The target is ribosomal-protein-S18p-alanine acetyltransferase from Euzebya.

Target sequence: MTAVTVRPMVPDHLPEVLAIEQAVQPQPWTEGLFLAELAEPTRAYRVALDPSGTVLGFGGILVAVDEMHVTTLATSADHLRRGIASHLMVELMDEALARGATAATLEVRTENHAAQRLYARFGFAPVGVRPGYYAATGEDALIMWAHDIDGADAARRLDGLRVASATARTATLEGAR

Starting antibody Fv, numbered sequentially along each chain: VH: QVQLVQSGAEVKKPGASVKVSCKASGYNFFYLEISWVRQAPGQGLEWMGVIFHFGDIQYAQKLQGRVTMTTDTSTSTAYMELRSLRSDDTAVYYCARERNGSPSVWGQGTTVTVSS VL: DIQMTQSPSSLSASVGDRVTITCRASEDIYTLLSWYQQKPGKAPKLLIYAADKLGTGVPSRFSGSGSGTDFTLTISSLQPEDFATYYCQQLYKGNTFGQGTKLEIK

Predicted structure:
Amino acid sequence: MTAVTVRPMVPDHLPEVLAIEQAVQPQPWTEGLFLAELAEPTRAYRVALDPSGTVLGFGGILVAVDEMHVTTLATSADHLRRGIASHLMVELMDEALARGATAATLEVRTENHAAQRLYARFGFAPVGVRPGYYAATGEDALIMWAHDIDGADAARRLDGLRVASATARTATLEGAR
Amino acid sequence: QVQLVQSGAEVKKPGASVKVSCKASGYNFFYLEISWVRQAPGQGLEWMGVIFHFGDIQYAQKLQGRVTMTTDTSTSTAYMELRSLRSDDTAVYYCARERNGSPSVWGQGTTVTVSS
Amino acid sequence: DIQMTQSPSSLSASVGDRVTITCRASEDIYTLLSWYQQKPGKAPKLLIYAADKLGTGVPSRFSGSGSGTDFTLTISSLQPEDFATYYCQQLYKGNTFGQGTKLEIK
């Protein structure tokens, strides 16, 4: 198990990003949509890379005034799933804070309990449902919010997640022996 | 920081329509989600529906077919139109910004009176 | 349609009292429940979201609890400014409100 590095997404990453997107998303984004998102000043996109530069996962946000919206978060099912989403979320939350966000929100499938537990660790709580949001599967979206992400309690939580992410990466490397 | 300002009071006859406006400021309107809630005199709150960013809409089942919610991003304004008005549609109509899945910032309210 | 039933419909209490208002959903709504305070002639104010999370700027004497179908709003030490009507709202399907609980201060 090798180290994971998070970097800004650039167009050179898109072939691998699209491969993951098409494999894991029921309604995959197009290359054109990713390129448009990368060009928007309100957006920030990140890739998680192994030491060889292979894309293990990606995610993105938009910041509208003082609110972060998670636009996408995906990891490769075929390589690594342990800790990759947490690494991405730490970096995306840090970027949102640097841009002045005080709250964050996202949608997640009501049946995706693993993702919901991940988001709960980052301070998100369920606040509502969008019925039929995922039209291809007929699934509902759970709306989640994290408030006061710029406060002292949230800073301590995020620092703990940053340390735990680094420790999990080390432990996974040792366990892969 | 979001402020919502609604249009003025309306008096309507049964069978008419009313269109209430809700102008937002202090936030990028494209990312606002606006819900509508009404309250008849001396009665409780009644949820009417919500328009989400990207244009998805959910209406209260009771009002399906009589209500239309729209937005105009160029003017940062949300609209709620109620058709085929009846006397029991007399109420104060509120718009509210959804911030945590719940209405969290409210407009001042618009009184709509339906009388013959 | 998920029906929300509040109890009691009204109550009177003294300053300093602990007040409890309950809300029951006709089916499981998990933790998707908010509480609002409304004073006469004013728009409602969010108190509690996600069953137990305190809204921004809400005094800590307000708290919420519950999950599933049974929910409680508690005011630990009633203040004169807490005279109001209180509503619950489910945010699972159709977003219906409870009928309200009028709290009078004696």
């Amino acid at each position: 198990m090798t180290a994971v590095t998070v970097r800004p997404m650039v167009p050179d990453h898109l072939p691998e990003v699209l491969a993951i997107e098409q494999a894991v998303q029921p309604q995959p984004w197009t290359e054109g949509l990713f390129l448009a998102e990368l060009a928007e000043p309100t957006r920030a996109y990140r890739v998680a890379l192994d030491p060889s530069g292979t894309v293990l996962g990606f995610g993105g946000i938009l910041v509208a005034v003082d609110e972060m919206h998670v636009t996408t978060l995906a990891t490769s099912a075929d390589h690594l799933r342990r800790g990759i989403a947490s690494h991405l979320m730490v970096e995306l939350m840090d970027e949102a804070l640097a841009r002045g966000a005080t709250a964050a929100t996202l949608e997640v499938r009501t049946e995706n309990h693993a993702a919901q537990r991940l988001y709960a660790r980052f301070g998100f709580a369920p606040v509502g449902v969008r019925p039929g949001y995922y039209a291809a599967t007929g699934e509902d979206a759970l709306i989640m919010w994290a408030h006061d992400i710029d406060g002292a309690d949230a800073a301590r939580r995020l620092d703990g997640l940053r340390v735990a992410s680094a420790t999990a990466r080390t432990a996974t490397l040792e366990g892969a022996r | 920081q979001v402020q919502l300002v609604q249009s003025g009071a309306e008096v309507k006859k049964p069978g008419a329509s009313v269109k209430v406006s809700c102008k937002a400021s202090g936030y990028n309107f494209f990312y606002l989600e606006i819900s509508w809630v009404r309250q008849a005199p001396g009665q409780g709150l009644e949820w009417m529906g919500v328009i989400f960013h990207f244009g998805d809409i959910q209406y209260a089942q009771k009002l399906q077919g009589r209500v239309t919610m729209t937005t105009d991003t160029s003017t940062s304004t949300a609209y709620m139109e109620l058709r085929s008005l009846r006397s029991d549609d007399t109420a104060v109509y509120y718009c509210a910004r959804e911030r945590n899945g719940s209405p969290s910032v409210w407009g001042q309210g618009t009184t709509v009176t339906v009388s013959s | 349609d998920i029906q929300m039933t509040q109890s009691p419909s009204s109550l009177s209490a003294s300053v300093g009292d602990r007040v409890t208002i309950t809300c029951r959903a006709s089916e499981d709504i998990y933790t998707l429940l908010s509480w609002y305070q409304q004073k006469p002639g004013k728009a409602p104010k969010l108190l509690i979201y996600a069953a137990d999370k305190l809204g921004t700027g809400v005094p800590s004497r307000f708290s919420g609890s519950g999950s599933g179908t049974d929910f409680t709003l508690t005011i630990s030490s009633l203040q004169p400014e807490d005279f109001a009507t209180y509503y619950c709202q489910q945010l699972y399907k159709g977003n219906t409100f409870g009928q309200g609980t009028k709290l009078e201060i004696k």

All structures and outcomes here come from computed predictions, and no affinity has been measured.

Round 1 pairs heavy-chain Y27V with heavy-chain R97N. Tyr27, in CDR-H1, lies against the target's Ala64, Val65 and Glu67 and hydrogen-bonds to Glu67 and the Ala64 backbone, while Arg97, in CDR-H3, forms a salt bridge with Glu67. Computed binding goes down. Val27 only grazes Val65, and Asn97 makes no lasting contact. Losing either the ring or the charge could be responsible, and the starting design remains the running best.

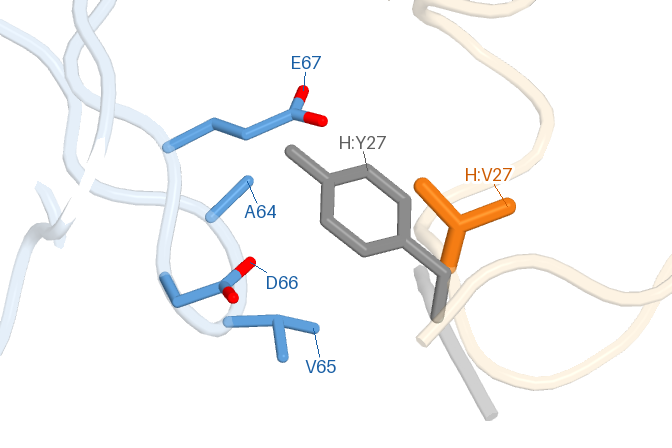
Heavy-chain Y27V near Ala64 to Glu67, with the old side chain gray, the new one orange and target residues blue. Here and below, any dashes link polar atoms that lie close in one sampled model; a bond that most other predictions lack is treated as absent in the text.

Round 2 tries heavy-chain N28S, at a residue that just brushes the target's Val65. The variant ranks lower. Ser28 has no stable contact, and nearby Tyr27 loses its hydrogen bond to the target's Ala64 while heavy-chain Tyr31 stops packing there. Position 28 may therefore help set the shape of CDR-H1.

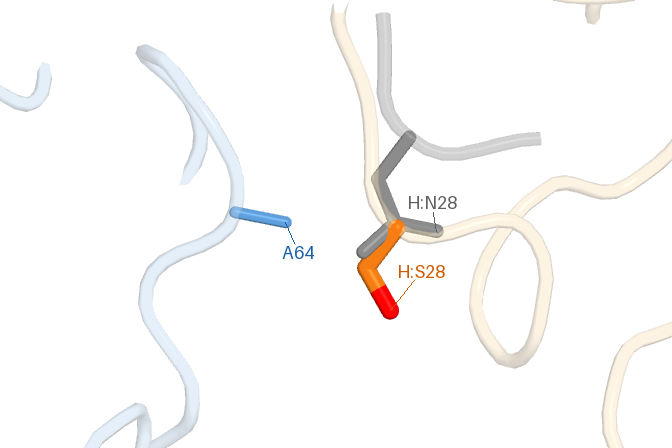
Heavy-chain N28S with the target's Ala64.

Round 3 reverses a charge with heavy-chain R99E. Arg99, in CDR-H3, forms salt bridges with the target's Asp66 and Glu67, rests on Trp145 and His147, and hydrogen-bonds to Trp145 through its backbone. Predicted affinity decreases sharply. The complex cannot be modelled with confidence, probably because the acidic pair repels a glutamate.

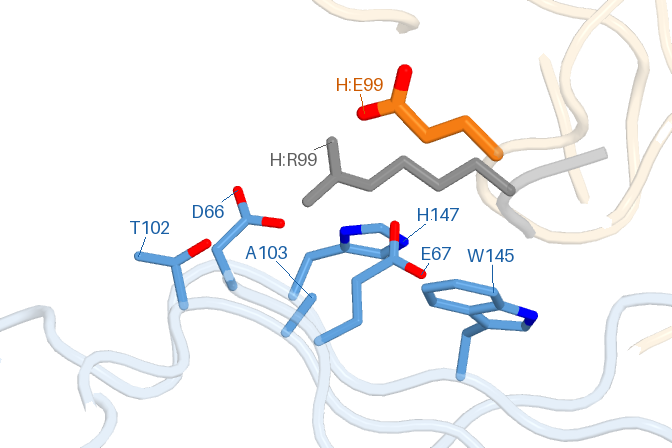
Heavy-chain R99E with the target's Asp66, Glu67, Trp145 and His147.

Round 4 makes heavy-chain N100Y, where the asparagine touches the target's Val127, Trp145 and His147. Computed binding goes up, and this becomes the running best. Tyr100 gives up Val127 but stays against Trp145 and His147, whose flat rings likely suit an aromatic partner. Light-chain Tyr49 also gains a hydrogen bond to His147, although heavy-chain Tyr27 loses its hold on Glu67 and Arg99 leaves His147.

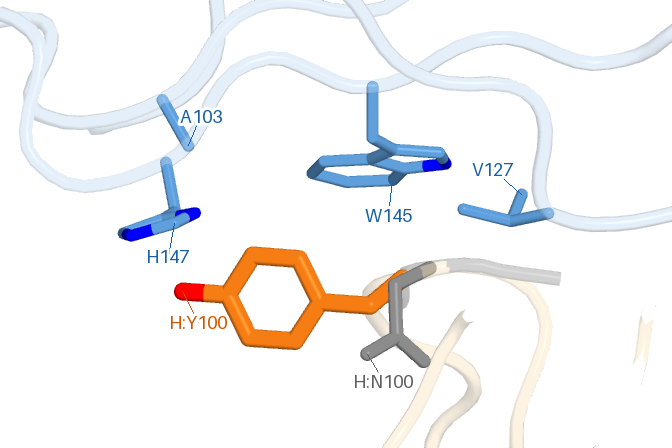
Heavy-chain N100Y with the target's Val127, Trp145 and His147.

Round 5 combines heavy-chain N28P with light-chain K53I. Asn28 skims the target's Val65, and Lys53, in CDR-L2, leans on Ala125. The pair ranks higher and is carried forward. Pro28 now packs against Val65, and Ile53 settles on His147, where light-chain Tyr49 stops packing. Both offer nonpolar surface, and proline may steady the loop in a way serine cannot, but their contributions cannot be separated.

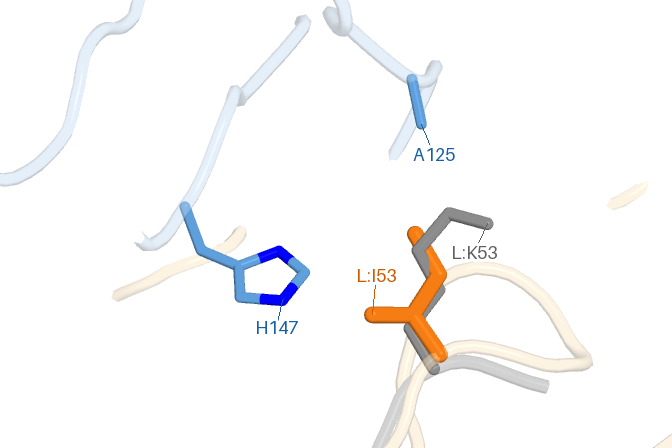
Light-chain K53I with the target's Ala125 and His147.

Round 6 introduces heavy-chain Q58M and light-chain T31F. The old residues make only glancing contacts, Gln58 with the target's Pro131 and Thr31 with Pro126. Together the mutations are predicted to be very harmful. Met58 does pack on Pro131, but Phe31 finds no steady partner and the antibody shifts on the target. A closer local contact need not mean a better overall fit.

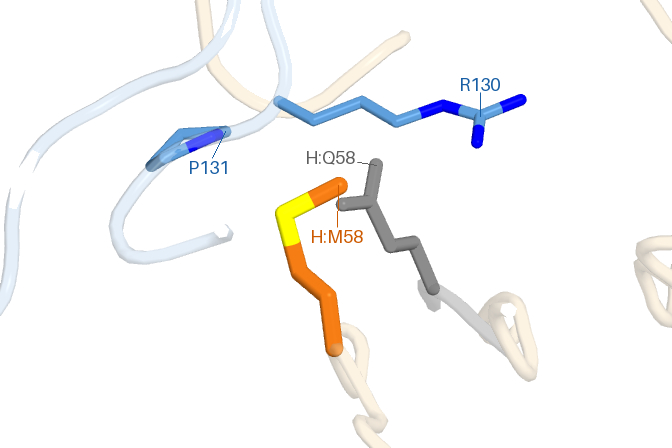
Heavy-chain Q58M with the target's Arg130 and Pro131.

Round 7 puts heavy-chain R99E together with light-chain Y49A. Arg99 pairs with the target's Asp66 and Glu67 and lies on Trp145, while the framework residue Tyr49 covers Val127 and hydrogen-bonds to His147. The variant ranks far worse. No reliable binding mode emerges. Since R99E alone had the same effect earlier, this says little about Ala49.

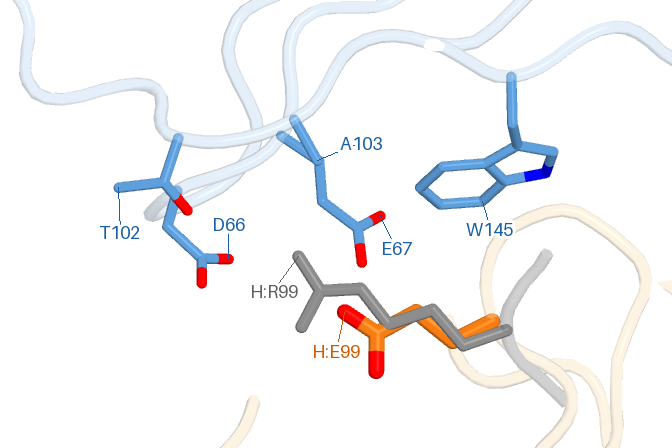
Heavy-chain R99E laid onto the running best's pose, with the target's Asp66, Glu67 and Trp145.

Round 8 brings light-chain T31V and L91S. Thr31 lightly touches the target's Pro126, and Leu91, in CDR-L3, shares a backbone-to-backbone hydrogen bond with Val129. Computed binding goes down steeply. Val31 still grazes Pro126, and Ser91 keeps the backbone bond while adding a hydrogen bond to the Val127 backbone. These contacts do not explain the drop.

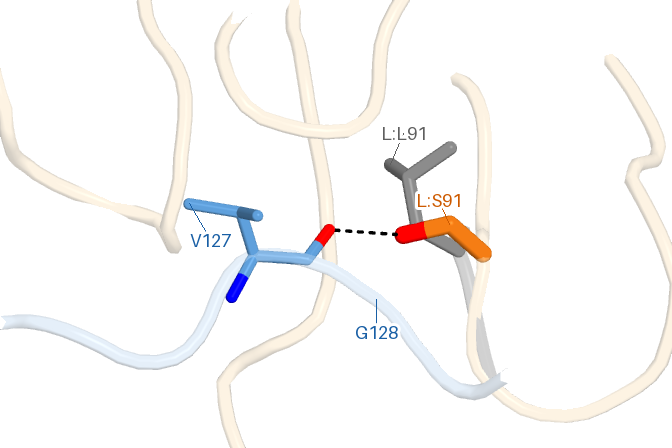
Light-chain L91S with the target's Val127 and Gly128.

Round 9 tests heavy-chain R99N, a neutral replacement for the arginine that spans the target's Asp66, Glu67 and Trp145. Predicted affinity decreases. Asn99 hydrogen-bonds to Glu67 and still touches Trp145, but the salt bridges are gone, and heavy-chain Tyr27 switches its hydrogen bond from Asp66 to Glu67. The loss is milder than with glutamate, as expected if this patch prefers a positive charge.

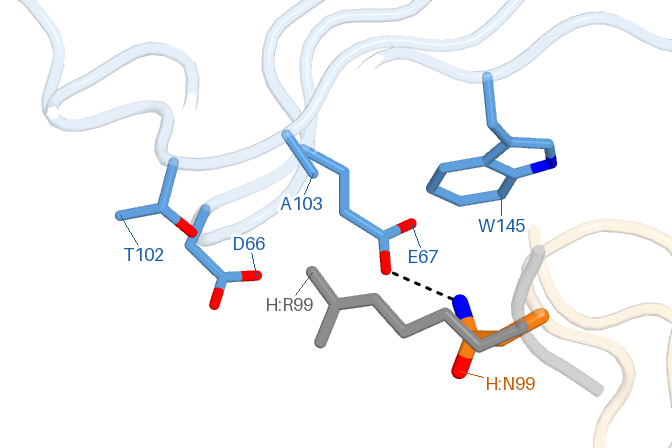
Heavy-chain R99N with the target's Asp66, Glu67 and Trp145.

Round 10 makes light-chain Y49L, replacing the tyrosine that sits on the target's Val127 and hydrogen-bonds to His147. The design ranks much lower. Leu49 keeps the Val127 contact but cannot make the hydrogen bond, the pose moves, and heavy-chain Arg99 loses its salt bridge to Asp66. The tyrosine seems to help orient the whole antibody.

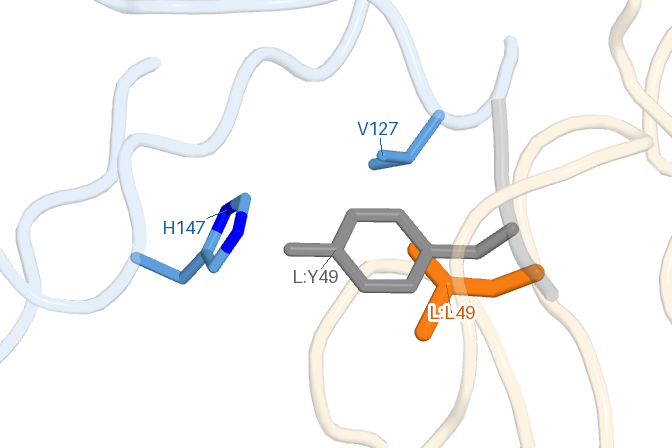
Light-chain Y49L with the target's Val127 and His147.

Round 11 joins heavy-chain R99K to light-chain T31M. Arg99 engages the target's Asp66, Glu67 and Trp145, whereas Thr31 hardly reaches Pro126. The combination is predicted to be harmless but no improvement, so the running best stands. Lys99 retains the Glu67 salt bridge and Trp145 packing without the Asp66 bridge, and Met31 packs against Pro126. Keeping the charge probably preserves much of arginine's role, though Met31 could be masking a small loss.

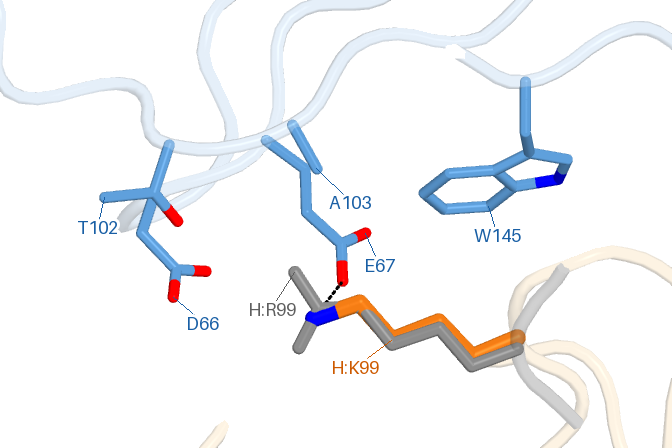
Heavy-chain R99K with the target's Asp66, Glu67 and Trp145.

Round 12 enlarges two residues through heavy-chain Q58F and light-chain A50L. Gln58 brushes the target's Pro131, and Ala50 sits at the edge of Ala125, Pro126 and Val127. Predicted affinity decreases greatly. The antibody has no dependable placement. Either larger side chain may crowd the target, since a light contact does not guarantee spare room.

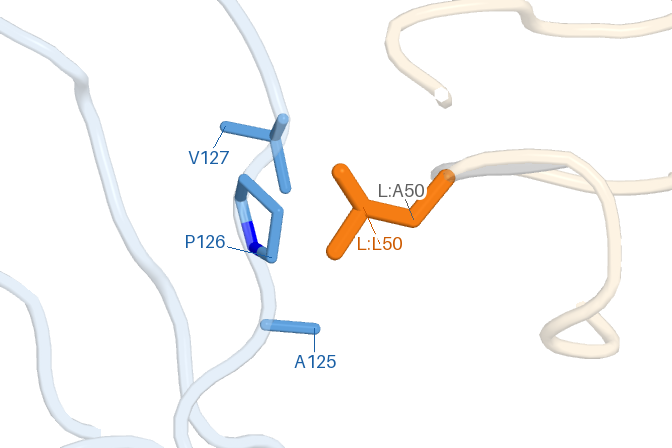
Light-chain A50L laid onto the running best's pose, with the target's Ala125, Pro126 and Val127.

Round 13 tries light-chain L32R in CDR-L1, where leucine nestles against the target's Pro126, Val127, Gly128 and Leu142. The mutation is predicted to be strongly harmful. Arg32 only skims those residues and Val129, and extra contacts from heavy-chain Tyr27 to Ala64 and Glu67 do not compensate. This nonpolar patch likely offers nothing to offset burying a charge.

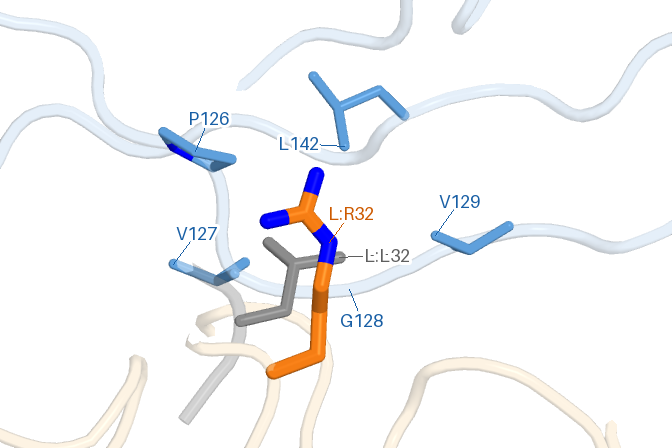
Light-chain L32R with the target's Pro126 to Val129 and Leu142.

Round 14 combines light-chain T31I and L91Y. Thr31 is in slight contact with the target's Pro126, and Leu91 bonds to Val129 through the backbone. The pair ranks far lower. No trustworthy complex is predicted. Both small and large replacements for Leu91 have now fared badly, suggesting that its shape matters, but each came with a mutation at Thr31.

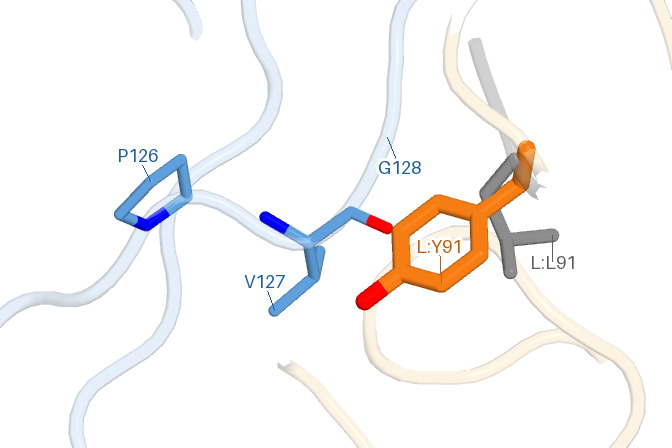
Light-chain L91Y laid onto the running best's pose, with the target's Pro126, Val127 and Gly128.

Round 15 makes heavy-chain Y27F and H53R. Tyr27 currently rests on the target's Val65 and hydrogen-bonds to Asp66 and the Ala64 backbone, while His53, in CDR-H2, has no consistent contact. Predicted affinity increases, giving a new running best. Phe27 packs along Ala64, Val65 and Glu67, so the hydroxyl appears dispensable in this combination. Arg53 lies against His69, hydrogen-bonds to it and forms a salt bridge with Glu107. Heavy-chain Tyr31 gains a hydrogen bond to the target's Arg43, though heavy-chain Glu33 comes close to the like-charged Glu107. The new salt bridge is a plausible source of the gain, but neither mutation is tested alone.

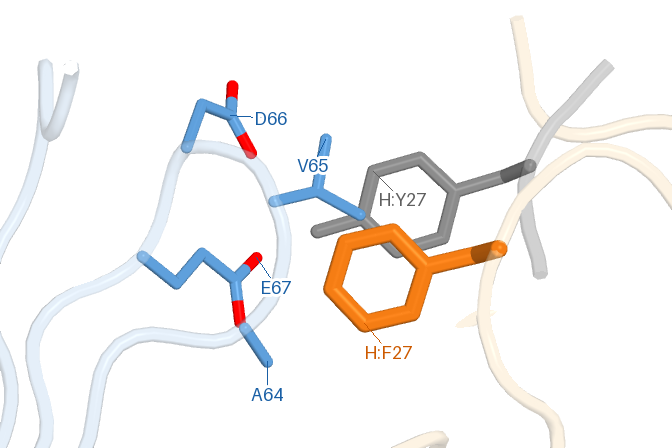
Heavy-chain Y27F with the target's Ala64, Val65, Asp66 and Glu67.

Round 16 introduces heavy-chain R97I and Y100A. Arg97 pairs with the target's Glu67, and Tyr100 lies against Trp145 and His147. Computed binding goes down. Ile97 makes no lasting contact, and Ala100 only grazes Val127, Trp145 and His147. The loss fits the earlier benefit of a ring at position 100, although the missing salt bridge may also contribute.

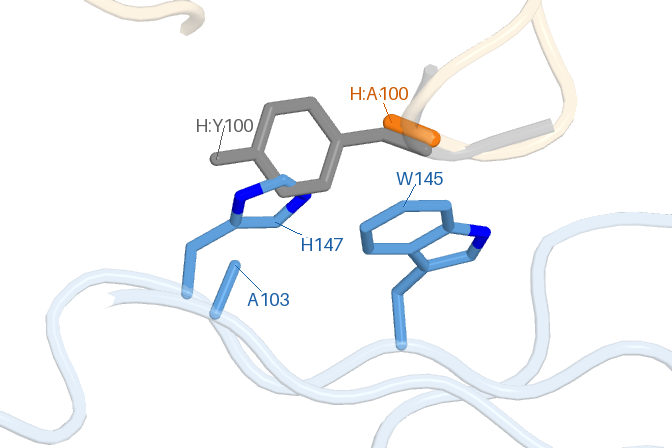
Heavy-chain Y100A with the target's Ala103, Trp145 and His147.

The overall best is the round 15 design, which carries heavy-chain Y27F, N28P, H53R and N100Y plus light-chain K53I. It ranks far higher than the start, and its interface is predicted with confidence.

Final sequence: VH: QVQLVQSGAEVKKPGASVKVSCKASGFPFFYLEISWVRQAPGQGLEWMGVIFRFGDIQYAQKLQGRVTMTTDTSTSTAYMELRSLRSDDTAVYYCARERYGSPSVWGQGTTVTVSS VL: DIQMTQSPSSLSASVGDRVTITCRASEDIYTLLSWYQQKPGKAPKLLIYAADILGTGVPSRFSGSGSGTDFTLTISSLQPEDFATYYCQQLYKGNTFGQGTKLEIK

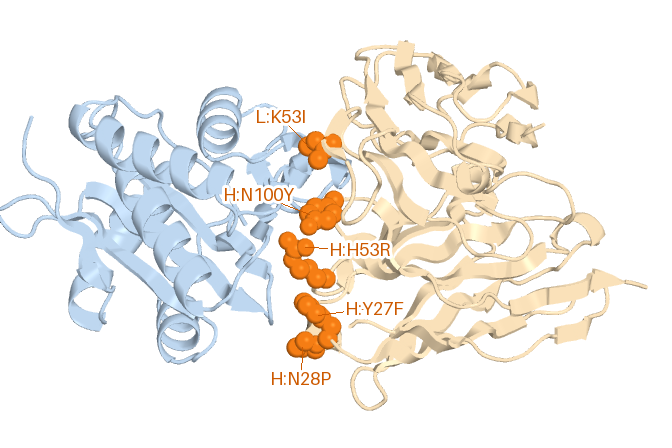
The whole final complex, with the target pale blue, the antibody pale orange and side chains that differ from the start as orange spheres.

For this target, the predictions favor positive charge facing its acidic residues. The clearest case is heavy-chain position 99, opposite Asp66 and Glu67, where arginine or perhaps lysine suits. Heavy-chain Arg97 at Glu67 and Arg53 at Glu107 fit the same pattern, though only paired mutations support them. The favored heavy chain also places an aromatic ring at position 100 against Trp145 and His147, and a ring at 27 followed by proline at 28 beside Val65.

On the light chain, the predictions favor nonpolar cover for the target's strand from Pro126 to Val129, with Leu32 and Tyr49 retained and, less certainly, Leu91 kept and Ile53 placed against His147. They argue against an acidic or neutral residue at heavy-chain 99, serine at heavy-chain 28, arginine at light-chain 32 and loss of the ring at light-chain 49. Added bulk at heavy-chain 58 or light-chain 50 also calls for caution, although the paired rounds leave the individual costs unknown.